Designing a nanobody against an archaeal MqsA family antitoxin

The target is an archaeal MqsA family antitoxin from a type II toxin-antitoxin system, or possibly one domain of it. Its binding site spans strands, loops and a helical stretch, mixing hydrophobic and charged side chains.

The target sequence: MQEKCQFCGGVVNNKTVSLDLWKKEKLYVFKNVPAKVCEQCGEKYFSSKIYGIIDKLLKEKSKPGETIVVPVISLKKFADEAEAIN

The starting nanobody, numbered sequentially rather than by an antibody scheme: QVQLQESGGGLVQAGGSLRLSCAASGTIYGPHTMGWYRQAPGKEREFVAAINFLGDTDYADSVKGRFTISRDNAKNTVYLQMNSLKPEDTAVYYCAVSLRLSGGLRNLDYWGQGTQVTVSS

All structures and effects on binding described here are computed predictions, not laboratory measurements. Each candidate makes swaps in the template, the best nanobody so far, and replaces it only by improving on it.

What does I28Y/G30S/L54Q do? In CDR1, I28 touches target K36, and G30 shares a backbone hydrogen bond with target F46. In CDR2, L54 touches target L21 and bonds through its backbone to target K23. The candidate is predicted to weaken binding. Y28 moves to target S47, and S30 keeps its bond while adding target S48 and Y51, but Q54 only grazes the surface. Losing the hydrophobic contact there may outweigh the gains.

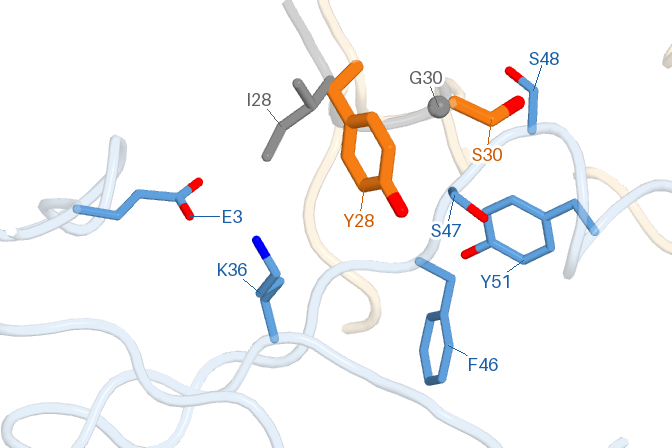
G30S and I28Y near target K36, F46, S47 and Y51, with old side chains gray, new ones orange and target residues blue. Each close-up shows one of several predicted models, with close polar atoms joined by dashes; some don't hold up in repeat predictions, and the text doesn't count them.

Can L99Q improve on the CDR3 leucine that rests against target Y45? Predicted affinity decreases. Q99 still touches Y45 and bonds to target Q6, but binder Y110 loses its own bond to Q6. The swap seems to trade one hydrogen bond for another while giving up hydrophobic surface.

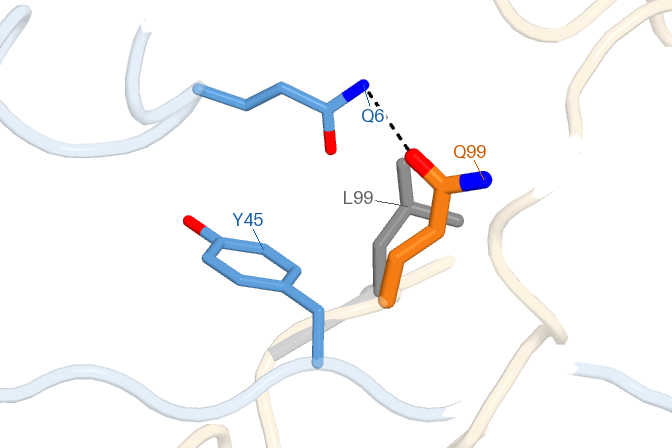
L99Q beside target Q6 and Y45.

How does G30T/P31S/S102T fare? G30 pairs with the backbone of target F46, P31 brushes target S48 and Y51, and S102 hydrogen-bonds to target E43. The modelled interface deteriorates sharply, leaving no reliable placement for the nanobody. Branched threonines might distort the bonded backbone, but no swap is isolated.

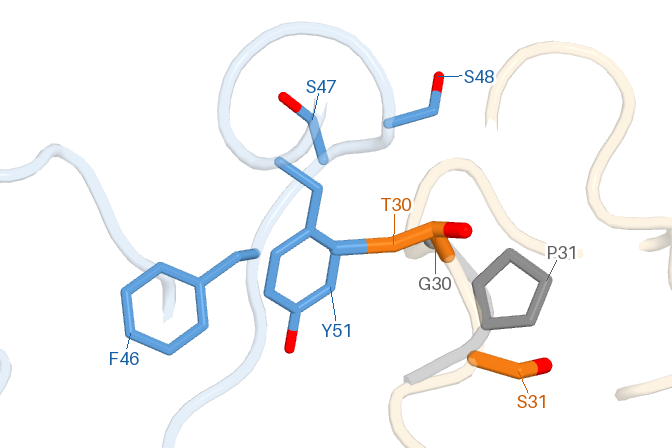
G30T and P31S near target F46, S47, S48 and Y51.

What if F53W enlarges the CDR2 ring lying against target L21, Y51 and I54? This is predicted to weaken binding. W53 keeps those partners and adds target D55, so the contacts do not explain the loss.

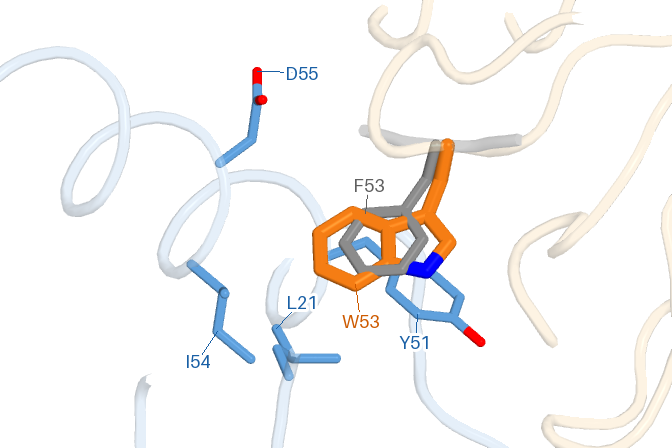
F53W among target L21, Y51, I54 and D55.

What happens when R100D reverses the charge of a CDR3 residue touching target F7, E43 and Y45? Predicted affinity decreases greatly, and the binding arrangement becomes uncertain. Aspartate probably cannot reach across the aromatic rings as arginine does, and E43 may repel it.

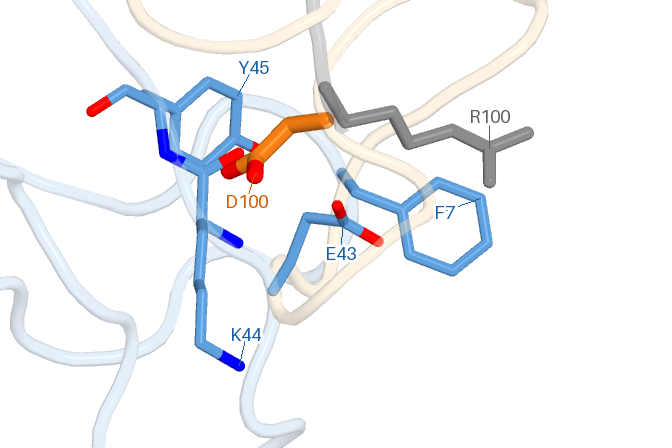
R100D laid onto the template's pose, near target F7, E43 and Y45.

Does F53Y/L54Y/L101I suit the site? F53 and L54 share target L21, while L101 in CDR3 nestles against target L19, K44 and F46. The modelled interface deteriorates. Y54 holds target L21 and K23, but Y53 retains only target Y51, and I101 loses L19 and a backbone bond to K44. Isoleucine's branching near the backbone may fit poorly, though the tyrosines could contribute.

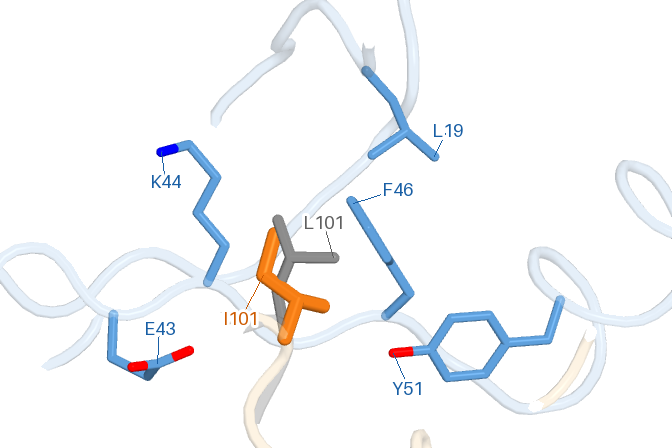
L101I near target L19, E43, K44 and F46.

What about L101I/D109I/Y110T? Besides the same leucine, it replaces D109, which has no lasting target contact, and Y110, which bonds to target Q6. It is predicted to weaken binding severely, and no dependable complex emerges. Disturbing separate parts of CDR3 together may unsettle the loop.

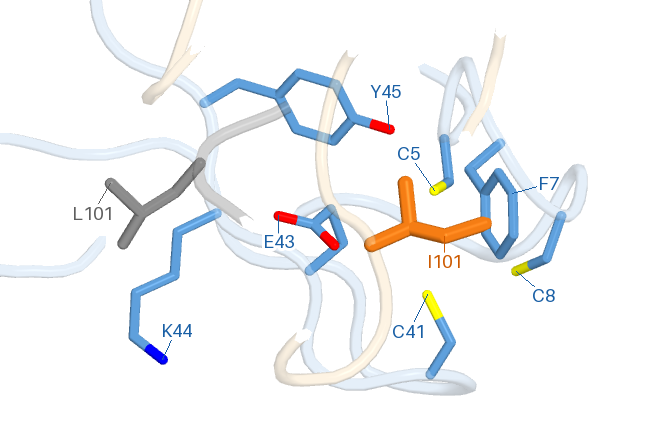
L101I laid onto the template's pose, near target F7, E43, K44 and Y45.

What follows when I28A trims the side chain touching target K36? Predicted affinity is essentially unchanged, so the starting design remains the template. A28 merely skims target F46, S47 and S48, suggesting that the isoleucine contact contributes little.

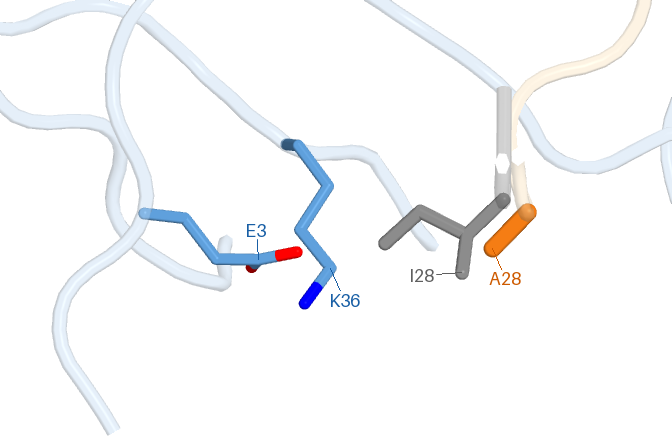
I28A near target E3 and K36.

How does L101W behave where leucine meets target L19, K44 and F46? It is predicted to strengthen binding and becomes the template. W101 keeps those contacts and the backbone bonds to target E43 and K44, while reaching target L21 and Y51. Its broad ring probably fills the hydrophobic space between strands and helix more completely. Nearby, binder L54 gains target D55 and L58, and binder D56 forms a salt bridge with target K23.

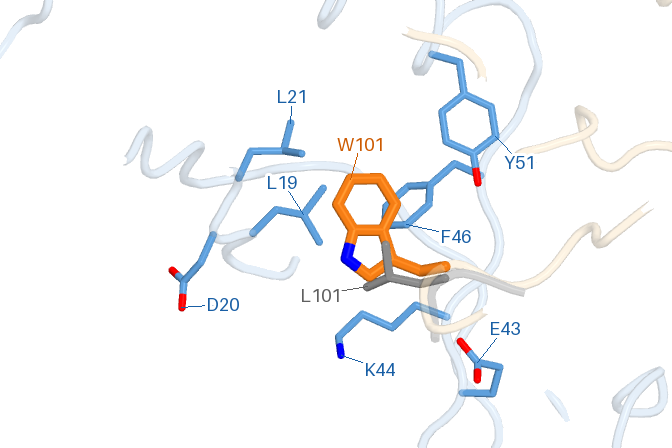
L101W among target L19, L21, K44, F46 and Y51.

Can H32V serve where the CDR1 histidine leans on target Y51? Predicted affinity decreases. V32 still touches Y51, so the contacts offer no clear cause, although a flat ring may suit tyrosine better.

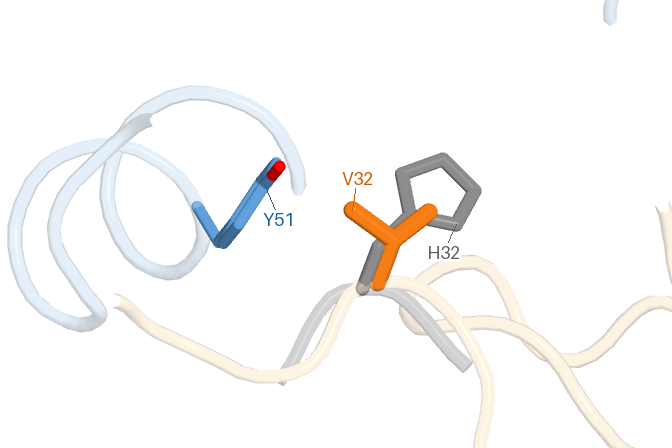
H32V beside target Y51.

What comes of F53Y/L54F/L99Q? F53 now touches target Y51 and I54, L54 meets target L21, D55 and L58, and L99 lies on target Y45. The modelled interface deteriorates greatly, with no trustworthy contacts to inspect. L99Q is a plausible contributor, being unfavorable alone, but its share is unknown.

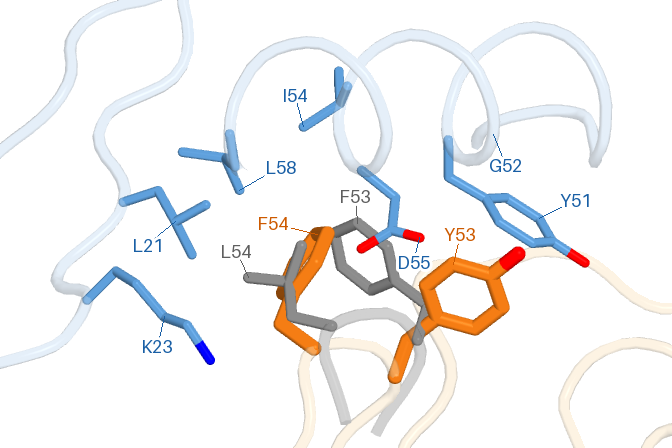
L54F and F53Y near target L21, Y51, D55 and L58.

And F53Y/D56A/L99Q, which changes the same F53 and L99 along with the aspartate paired with target K23? Predicted affinity decreases steeply, and the nanobody finds no settled position. Removing a salt bridge while making position 99 polar may loosen both CDR2 and CDR3.

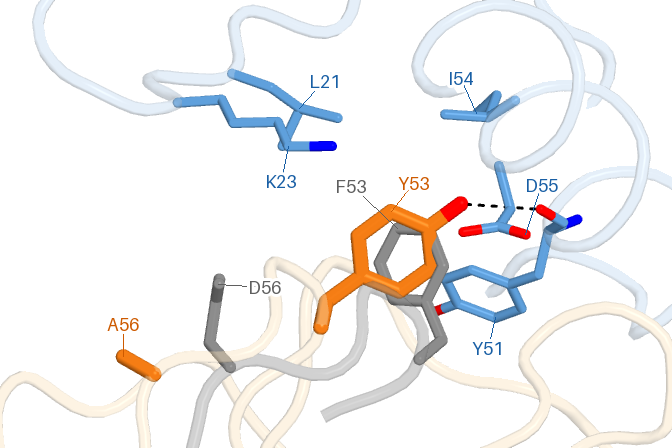
F53Y and D56A near target K23, Y51 and I54.

Where does F53L/D56S/R100N lead? It replaces the ring on target Y51 and I54, along with the residues forming salt bridges to target K23 and E43. The candidate is predicted to weaken binding drastically, and its placement is unresolved. This fits the earlier loss of R100, though the other swaps may also matter.

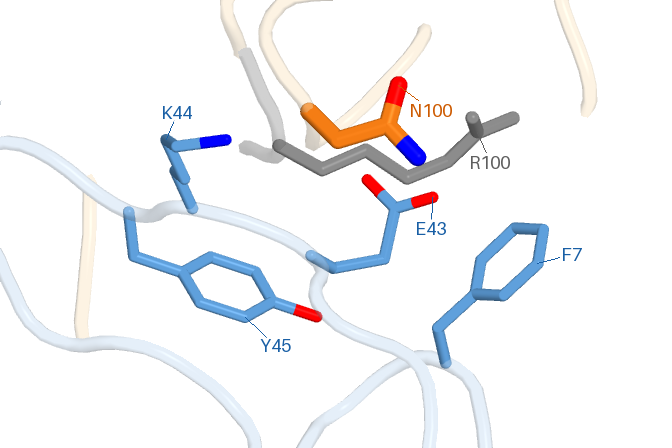
R100N near target F7, E43, K44 and Y45.

How about F53Y/L54F/D56A, which alters the CDR2 residues facing the target helix and the partner of target K23? Predicted affinity holds about level, and the template stays. Y53 contacts target Y51, G52 and D55, while F54 spreads across target L21, Y51, I54, D55 and L58. Binder Y29 and H32 gain hydrogen bonds, but the salt bridges from binder positions 56 and 100 disappear. Gains and losses may cancel.

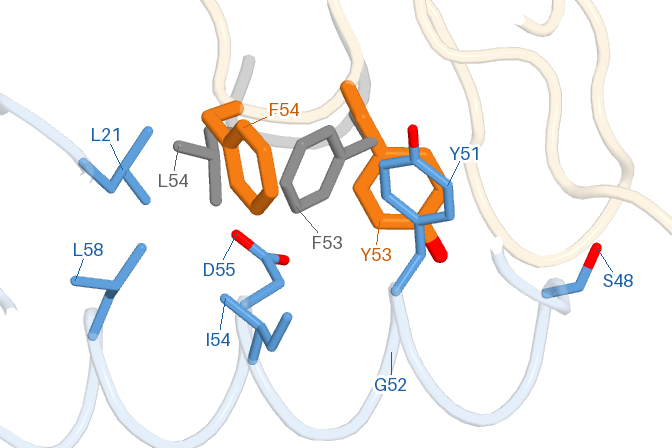
L54F and F53Y among target L21, Y51, G52, I54, D55 and L58.

What does P31D/H32F/Y110M bring? P31 lightly meets target S48 and Y51, H32 rests on that tyrosine, and Y110 bonds to target Q6. The modelled interface deteriorates badly, yielding no credible arrangement. A new charge and a bulkier ring might disrupt CDR1, but the cause cannot be assigned.

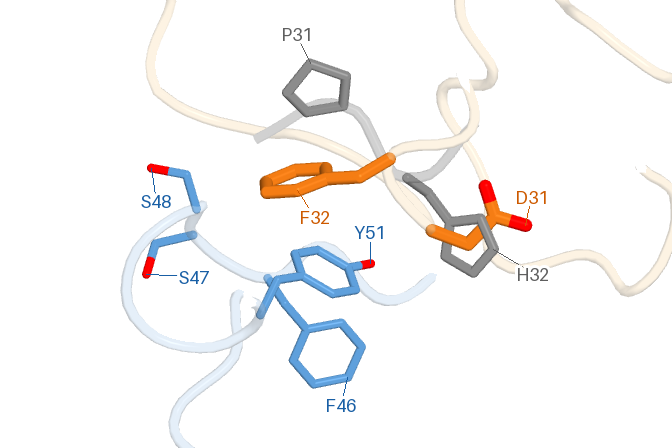
H32F and P31D near target F46, S48 and Y51.

What does Y110S do alone, given that the tyrosine touches target Q6 and bonds to its side chain and backbone? Predicted affinity stays about the same, and the swap is not kept. S110 makes no persistent target contact, so those bonds appear dispensable, perhaps because water can replace them.

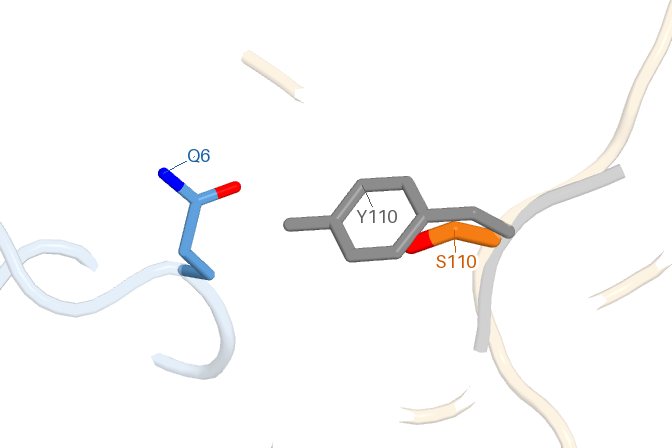
Y110S near target Q6.

How does P31I/F53Y/L54F compare? P31 grazes target S48 and Y51, F53 touches target Y51 and I54, and L54 meets target L21, D55 and L58. Predicted affinity increases, and this becomes the template. Y53 shifts toward target G52 and D55, while F54 adds Y51, I54 and a backbone bond to target K23. Binder H32 gains a hydrogen bond to Y51, and binder Y110 loses its bond to the backbone of target Q6. Broader aromatic packing with the D56 salt bridge intact may explain the gain. I31 has no stable target contact but could reshape its loop, so no single swap earns the credit.

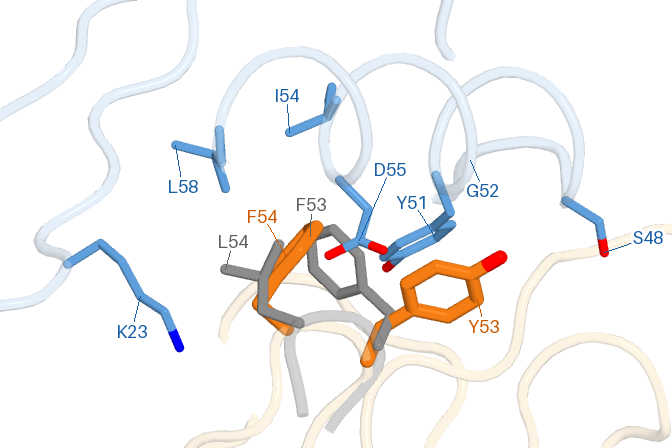
L54F and F53Y near target K23, Y51, G52, I54, D55 and L58.

The best design overall carries P31I/F53Y/L54F/L101W and is predicted to bind far better than the start, with a confidently modelled interface: QVQLQESGGGLVQAGGSLRLSCAASGTIYGIHTMGWYRQAPGKEREFVAAINYFGDTDYADSVKGRFTISRDNAKNTVYLQMNSLKPEDTAVYYCAVSLRWSGGLRNLDYWGQGTQVTVSS

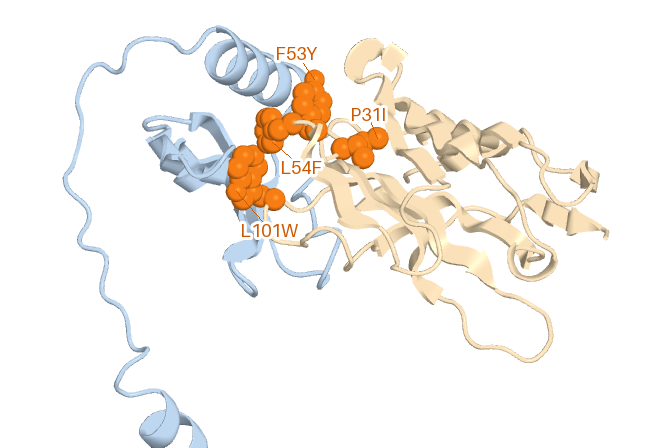
The whole final complex, with the target pale blue, the binder pale orange and side chains that differ from the start as orange spheres.

For this target, the predictions favor a large aromatic side chain at binder position 101. Tryptophan there is the only improvement isolated to one swap, and it ends up against target L19, K44, F46, Y51 and I54. They also favor binder Y53 and F54 along the target helix, at least in combination with I31 and an acidic D56 facing target K23.

Around that core, the favored binder keeps a long, positive R100 by target F7, E43 and Y45, a hydrophobic L99 on Y45, and H32 against target Y51. Binder G30, W101 and S102 supply backbone hydrogen bonds to target F46, K44 and E43. Binder Y29, never varied, contacts target E3, Q6, K36 and Y45, while binder positions 28 and 110 tolerate small residues.

The predictions argue against aspartate at binder position 100, glutamine at 99, valine at 32 and tryptophan at 53. Isoleucine at 101, glutamine at 54 and replacements for G30 also look unfavorable, though that evidence comes only from combined swaps.